Interviewer: How does a small helical protein grip a surface where greasy side chains sit among charged ones? The site is on a chalcone isomerase domain-containing protein from Gammaproteobacteria, and it mixes tyrosine, leucine and tryptophan with acidic and basic residues.

The target sequence is: MHKLVVSLLALGFSGMVASMPGLTTVGEGSYRYLLWQLYDARLASPDGVFSGYQQSNPLLLELTYKRDISKKQFIDATVEQWQKLGNSSEQQQMAWAATLSELWRDVKKGDRLAALLTEQGQVQFYFNDTDIGTVDDKDFAPAFFDIWLHPDTTAPKLRRQLITAE

The starting minibinder, 68 residues long, is: QPPPSPYFDLLNEEEKEIAMELAEEAYEEREHGGHHRHFRRLFRLFGDDDDDDDEDEAYDAMLELLDQ

Designer: It has to bury the nonpolar groups while leaving the charges with partners or water. All structures and outcomes here are computed by a prediction model, not measured in the lab. Every swap is in the binder, and the residues it touches are the target's. Each round builds on the best design so far and is compared with it.

Interviewer: The first round is Leu65→Arg, in helix 4, where the leucine rests against target Leu34. What happens?

Designer: It is predicted to be strongly deleterious and is dropped. The model can no longer place the binder with confidence, probably because a charged group makes a poor cover for Leu34.

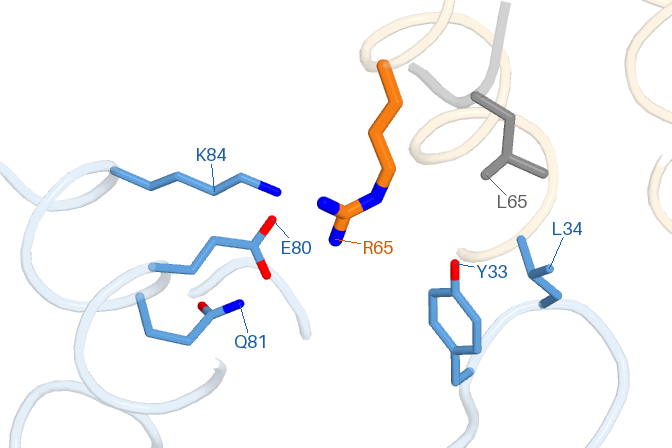
Leu65→Arg laid onto the earlier pose near target Leu34 and Lys84, with the old side chain gray, the new one orange and target residues blue. In every panel, a dashed line is a polar contact in that particular model; the description keeps to bonds found in a majority of the models.

Interviewer: Next come Tyr7→Leu, Phe8→Leu, Ile18→Ala and Leu22→Ile. In helix 1, Tyr7 touches target Tyr31, Tyr33, Leu38, Ile69 and Ala77, and Phe8 touches Tyr33. In helix 2, Ile18 meets Trp36 and Leu22 meets Leu35.

Designer: The set underperforms in silico and is discarded. Leu7 keeps only Tyr33 and Ala77, Leu8 and Ile22 merely graze their partners, and Ala18 still meets Trp36. Thinner nonpolar packing is the likely cost.

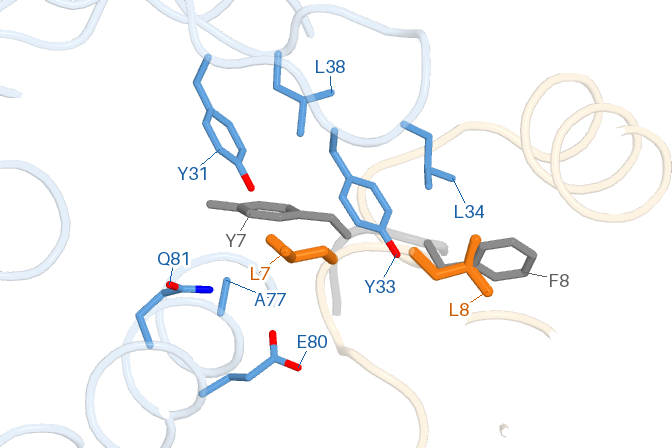
Tyr7→Leu and Phe8→Leu with target Tyr31, Tyr33, Leu38 and Ala77.

Interviewer: What about Ala61→Lys, where the helix 4 alanine just brushes target Leu34?

Designer: That is predicted to be neutral, so alanine stays. The lysine hydrogen-bonds to the backbone of target Arg32, which may only repay the water it displaces.

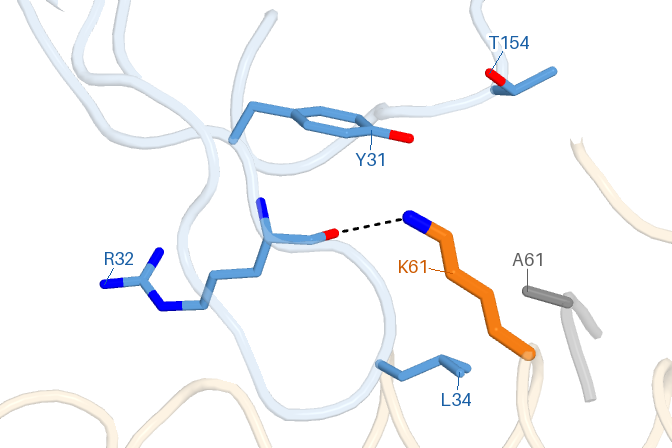
Ala61→Lys beside target Arg32 and Leu34.

Interviewer: Now Ser5→Ala, Tyr7→Asn, Ile18→Gln and Leu22→Met. Ser5, in a loop, touches target Tyr33 and hydrogen-bonds to Glu80; the others sit as before.

Designer: This combination is predicted to be deleterious and is not kept. Ala5 loses the hydrogen bond. Asn7 bonds to Tyr31 and touches Tyr33 but gives up Leu38, Ile69 and Ala77, while Gln18 and Met22 retain their partners. Binder Asp9 also lies near target Asp76, so like-charge repulsion may add to the lost packing.

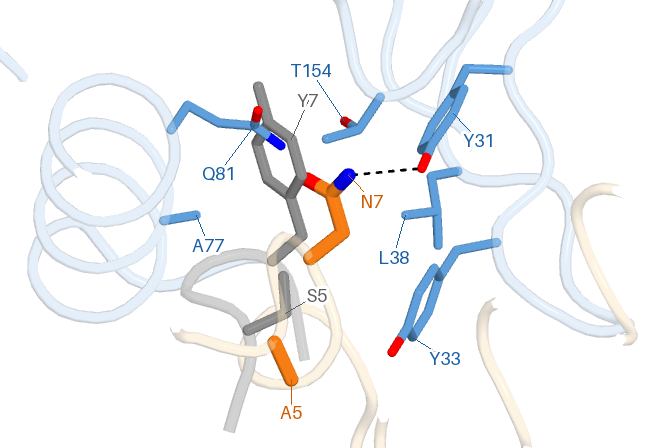
Tyr7→Asn and Ser5→Ala near target Tyr31 and Tyr33, with the old binder laid onto the new pose.

Interviewer: Take Tyr7→Leu, Phe8→Trp, Glu57→Thr and Met62→Phe. In helix 4, Glu57 touches target Ala155 and Pro156 and bonds to the Lys157 backbone, while Met62 covers Leu34 and Leu35.

Designer: The result in silico is neutral, and the starting design stands. Leu7 keeps the tyrosine's partners except Ile69, Trp8 moves from Tyr33 to Leu34, and Phe62 covers both leucines. Thr57 loses the backbone bond. Small gains and losses may cancel.

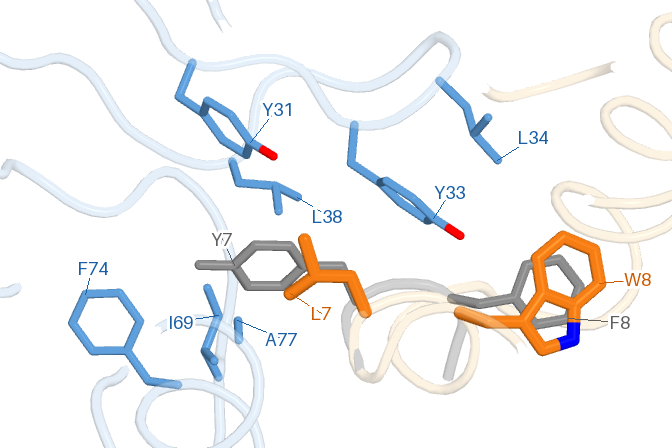
Tyr7→Leu and Phe8→Trp with target Tyr31, Tyr33, Leu34 and Leu38.

Interviewer: And Gly47→Thr? This helix 3 glycine hardly reaches target Leu35.

Designer: It outperforms in silico and becomes the best design so far. Threonine packs against Leu35, although binder Asp54 loses its salt bridge to target Arg32. The added side chain probably fills a gap beside the leucine, and replacing a flexible glycine may also steady the helix.

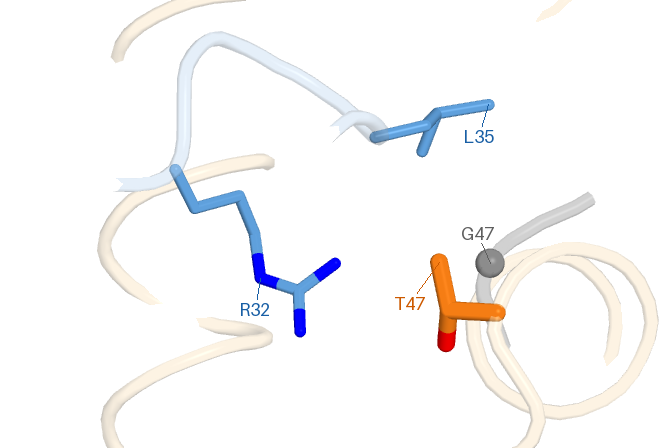
Gly47→Thr beside target Arg32 and Leu35.

Interviewer: Then Tyr7→Phe, Leu11→Glu and Asp54→Met. Tyr7 now touches target Tyr31, Tyr33, Leu38 and Ala77. Leu11, in a loop, lies against Trp36, and Asp54, in helix 4, pairs with Lys157.

Designer: Together they are predicted to be strongly deleterious, with no dependable pose, and are dropped. Putting a charge against the tryptophan and removing a salt bridge are both plausible causes, but they can't be separated here.

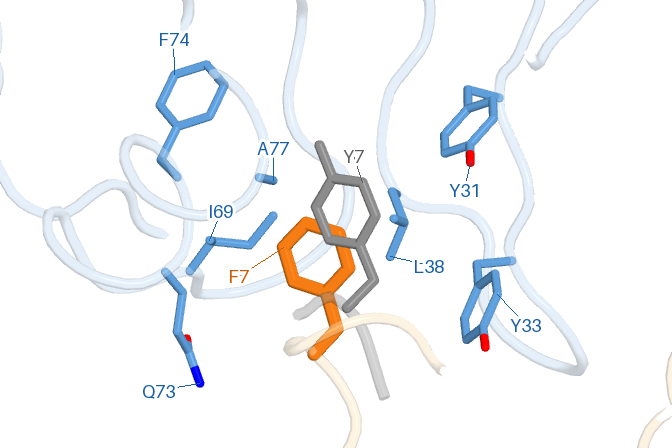
Tyr7→Phe among target Tyr31, Tyr33, Leu38 and Ala77.

Interviewer: How about Glu15→Gln, Leu22→Ala, Glu57→Arg and Met62→Phe? Glu15, in helix 2, touches target Trp36 and pairs with Arg67. Leu22 and Met62 cover the target leucines, and Glu57 meets Pro156 and the Lys157 backbone.

Designer: This variant underperforms badly in silico and is rejected. No reliable complex emerges. Chemically, it removes a salt bridge, shortens the cover on Leu35 and brings a positive charge toward Lys157, any of which could hurt.

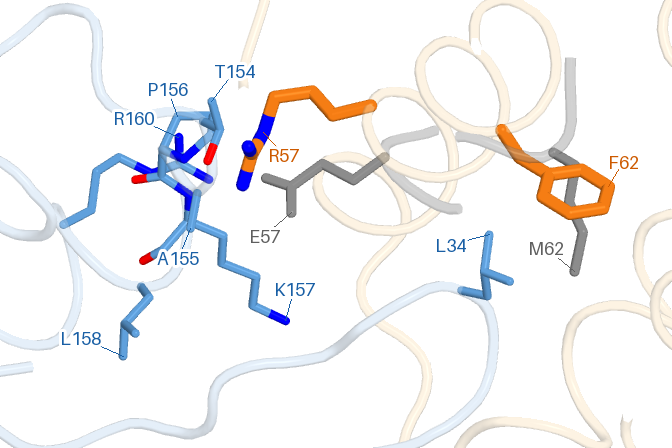
Glu57→Arg and Met62→Phe laid onto the earlier pose near target Leu34, Pro156 and Lys157.

Interviewer: Helix 1 now gets Tyr7→Glu, Phe8→Trp, Asp9→Ser and Leu10→Met. Tyr7 and Phe8 share target Tyr33, Asp9 grazes Gln73, and Leu10 touches Leu38, Ile69 and Gln73.

Designer: They are predicted to be deleterious, so none carries forward. Yet Glu7 hydrogen-bonds to Tyr31, Gln81 and Thr154, and Ser9 to Gln73 and Glu80. Trp8 adds Leu34, and Met10 trades Gln73 for Ala77. The new bonds may not repay burying a carboxylate, and binder Asp53 also loses its salt bridge to Arg160.

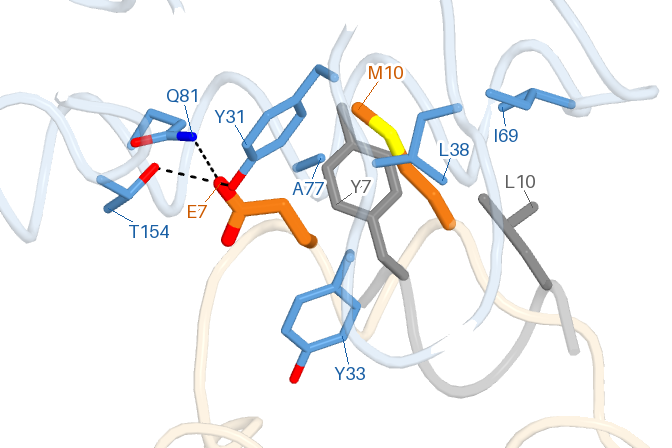
Tyr7→Glu and Leu10→Met with target Tyr31, Leu38, Ile69, Gln81 and Thr154.

Interviewer: What of Pro6→Ala, Tyr7→Leu and Met62→Phe? Pro6, in helix 1, sits against target Asp76 and Ala77, Tyr7 against Tyr31, Tyr33, Leu38 and Ala77, and Met62 against Leu34 and Leu35.

Designer: This trio is predicted to be beneficial and gives the new best design so far. Ala6 keeps the proline's partners and adds a backbone hydrogen bond to Glu80, plausibly because alanine has the amide hydrogen that proline lacks. Leu7 touches Tyr31 and Tyr33, Phe62 covers both leucines, and binder Leu11 gains Tyr33. The Leu7 and Phe62 swaps also appear in a neutral round, which hints at Ala6 without isolating it.

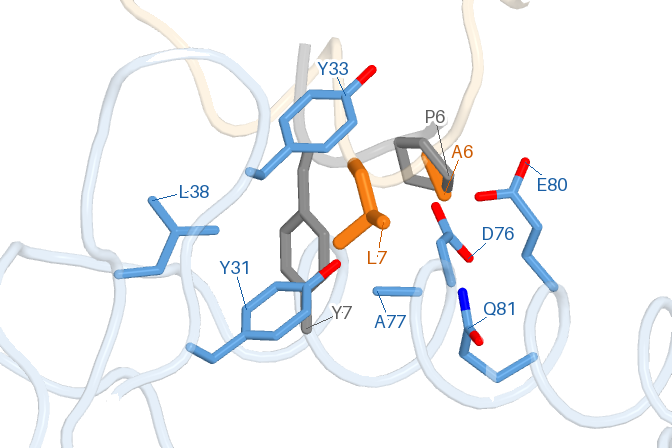
Tyr7→Leu and Pro6→Ala with target Tyr31, Tyr33, Asp76, Ala77 and Glu80.

Interviewer: Phe62→Tyr adds a hydroxyl to that ring on target Leu34 and Leu35. How does it fare?

Designer: It underperforms by a wide margin in silico, and phenylalanine stays. Tyrosine keeps Leu34 but loses Leu35. Since methionine and phenylalanine both reach the pair, the position seems to need a nonpolar tip.

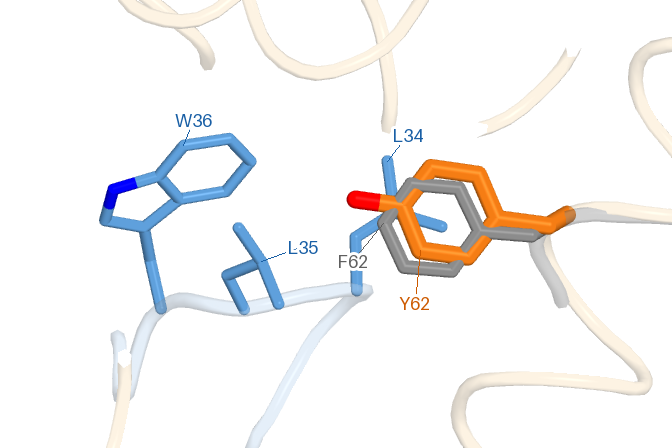
Phe62→Tyr beside target Leu34, Leu35 and Trp36.

Interviewer: Consider Leu7→Gly, Phe46→Lys and Ala58→Gly. Leu7 touches target Tyr31 and Tyr33, Phe46 in helix 3 touches Leu35, and Ala58 in helix 4 touches Leu34.

Designer: The group is predicted to be highly deleterious and is set aside. Both glycines make only faint contact, Lys46 still meets Leu35, and binder Ala6 loses its packing on Asp76, Ala77 and Glu80. Glycine likely costs both surface coverage and helix stability.

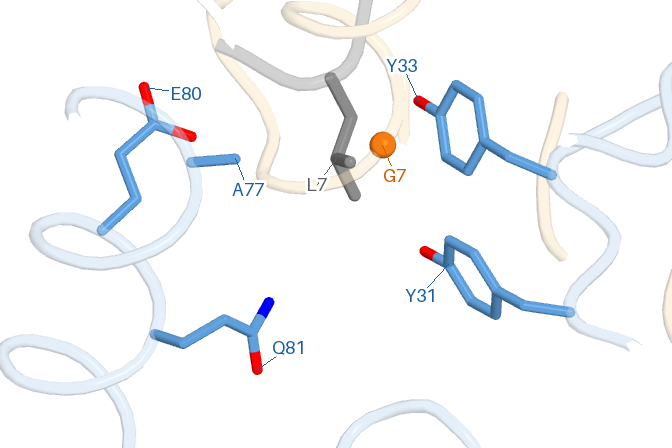
Leu7→Gly with target Tyr31, Tyr33, Ala77 and Glu80.

Interviewer: Helix 4 takes Asp53→Glu, Asp56→Glu, Glu57→Thr and Ala61→Gln. Asp53 pairs with target Arg160, Asp56 has no lasting partner, Glu57 meets Pro156 and the Lys157 backbone, and Ala61 skims Tyr33 and Leu34.

Designer: These outperform in silico, and all four enter the best design so far. Glu53 keeps the Arg160 salt bridge and also lies along Lys157. Gln61 packs against Tyr33 and Leu34 and bonds to the Leu34 backbone. Glu56 and Thr57 hold no steady contact. Longer reach at 53 and 61 could explain the gain, though neither is tested alone.

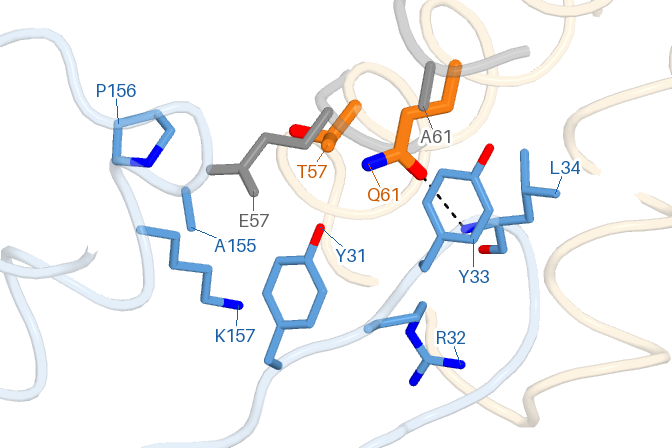
Ala61→Gln and Glu57→Thr with target Tyr33, Leu34, Pro156 and Lys157.

Interviewer: Does Asp52→Glu matter? That helix 4 aspartate has no stable contact with the target.

Designer: It is predicted to be neutral and isn't adopted. Glutamate finds no partner either, and the charge is unchanged.

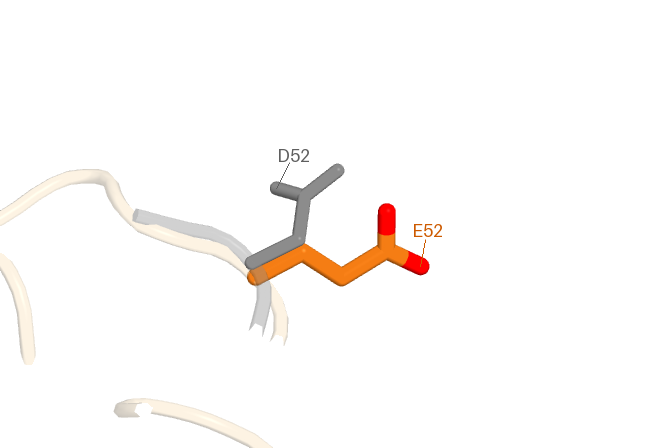
Asp52→Glu, with no target residue close enough to be drawn.

Interviewer: And Arg30→Lys, in helix 2, where the arginine is also free of lasting target contacts?

Designer: It ties in silico, so arginine remains. Lysine likewise stays off the target, presumably offering water the same positive charge.

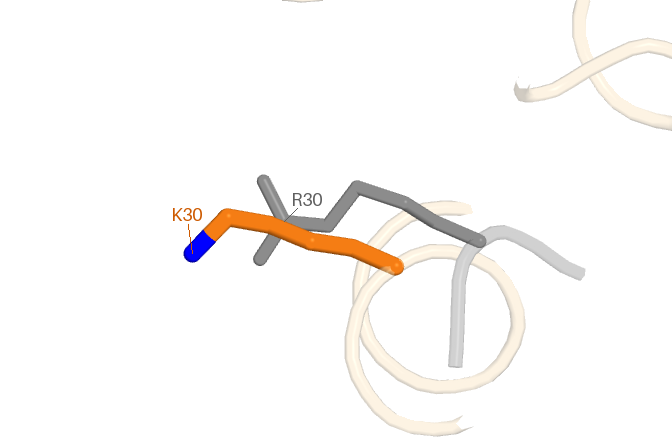
Arg30→Lys, with no target residue near enough to show.

Interviewer: Now Leu10→Ser, Phe43→Lys, Ala58→Leu and Gln61→Phe. Leu10 touches target Ile69 and Gln73, and Phe43, in helix 3, touches Arg32 and Leu35. Ala58 brushes Leu34, while Gln61 holds Tyr33 and Leu34.

Designer: The predicted effect is strongly deleterious, and the set is dropped. Without a trustworthy pose I can only suggest causes: lost nonpolar cover, a lysine repelled by Arg32, or crowding near Leu34.

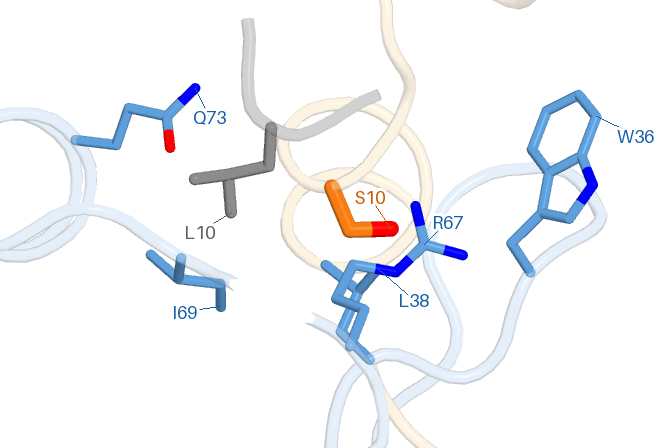
Leu10→Ser laid onto the earlier pose near target Leu38, Ile69 and Gln73.

Interviewer: What about Ser5→Asn, Ala6→Pro, Phe8→His and Ala19→Lys? Ser5 now hydrogen-bonds to target Tyr33, and Phe8 packs against it. Ala6 bonds to Glu80 through its backbone, and Ala19, in helix 2, faces Trp36.

Designer: They underperform severely in silico and are discarded, with the binder's placement uncertain. Proline can't donate that backbone bond, but the starting design docks with Pro6, so I suspect the other swaps contribute. Lysine, for instance, may not fit against Trp36.

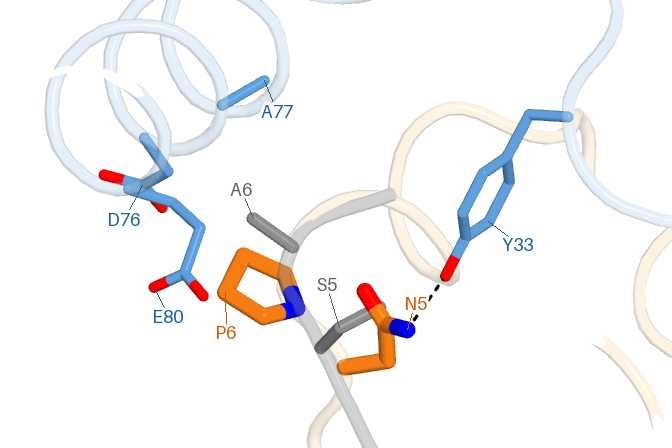
Ala6→Pro and Ser5→Asn with target Tyr33, Asp76, Ala77 and Glu80.

Interviewer: Take Leu7→Ile, Asp9→Leu, Leu10→Phe and Gln61→Tyr. Leu7 touches target Tyr31 and Tyr33, Asp9's backbone bonds to Gln73, Leu10 meets Ile69 and Gln73, and Gln61 bonds to the Leu34 backbone.

Designer: This is predicted to be strongly deleterious and isn't kept. Phe10 actually extends to Leu38 and Ala77 and bonds to the Arg67 backbone, and Leu9 keeps its bond. But Ile7 loses Tyr31, Tyr61 leaves Leu34 for the Thr154 backbone, and binder Leu65 loses Leu34 too. Uncovering that leucine may outweigh the gains.

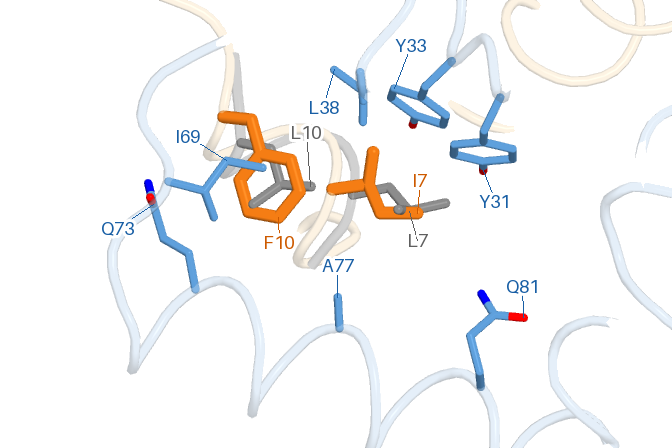
Leu10→Phe and Leu7→Ile with target Tyr31, Tyr33, Leu38, Ile69 and Gln73.

Interviewer: And Phe8→Trp, Leu11→Val and Ala58→Trp? Phe8 rests on target Tyr33, Leu11 spans Tyr33 and Trp36, and Ala58 lightly touches Leu34.

Designer: The variant underperforms heavily in silico and is rejected. Trp8 shifts to Leu34, Val11 keeps only Trp36, and Trp58 packs against Leu34 and Leu35 with a bond to the Leu34 backbone. Binder Ile18 loses Trp36. The bulky rings may push the helices out of place, though the contacts don't fully explain so large a drop.

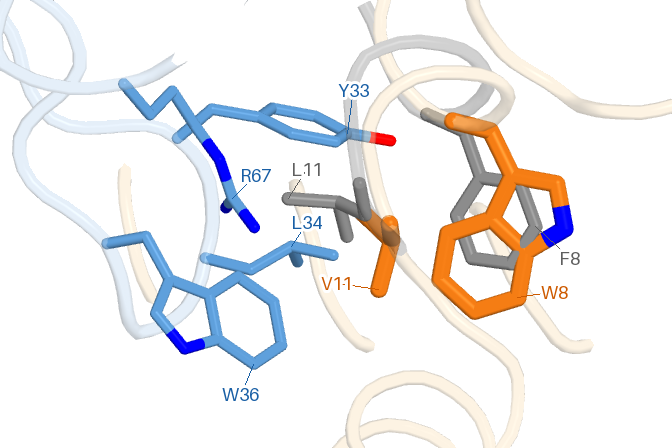
Leu11→Val and Phe8→Trp with target Tyr33, Leu34 and Trp36.

Interviewer: Which design comes out on top overall?

Designer: The one carrying Pro6→Ala, Tyr7→Leu, Gly47→Thr, Asp53→Glu, Asp56→Glu, Glu57→Thr, Ala61→Gln and Met62→Phe. It far outperforms the start in silico, and its predicted interface is confident.

Its sequence is: QPPPSALFDLLNEEEKEIAMELAEEAYEEREHGGHHRHFRRLFRLFTDDDDDEDEETAYDQFLELLDQ

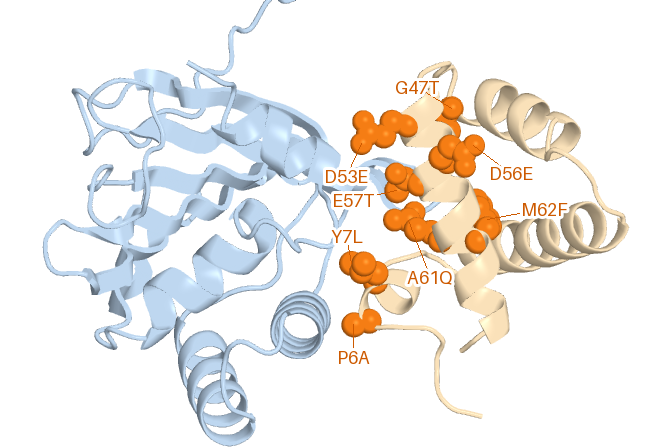
The whole final complex, with the target pale blue, the binder pale orange and the side chains that differ from the start as orange spheres.

Interviewer: So what does this target want from a binder?

Designer: The predictions favor close, largely nonpolar cover over target Tyr33, Leu34, Leu35 and Trp36. Binder Leu7, Phe8 and Leu11 surround Tyr33, while Leu11, Ile18 and Ala19 meet Trp36. Leu22, Phe43, Phe46 and Thr47 enclose Leu35, Phe62 spans both leucines, and Leu65 covers Leu34. Single swaps give the clearest evidence, favoring threonine over glycine at 47, phenylalanine over tyrosine at 62 and leucine over arginine at 65.

Around that core, the favored design pairs acids with the target's bases: Glu15 with Arg67, Asp49 with Arg32, Asp51 and Asp54 with Lys157, and Glu53 with Arg160. It also makes hydrogen bonds from the Ala6 backbone to target Glu80, and from Gln61 to the target's Leu34 backbone.

The predictions argue against charged or hydroxyl tips at 62 and 65 where these have been tried. Less directly, they disfavor polar residues or glycine at 7 and bulky side chains at 58. Conservative swaps off the interface change little, and extra contacts alone don't ensure better predicted binding.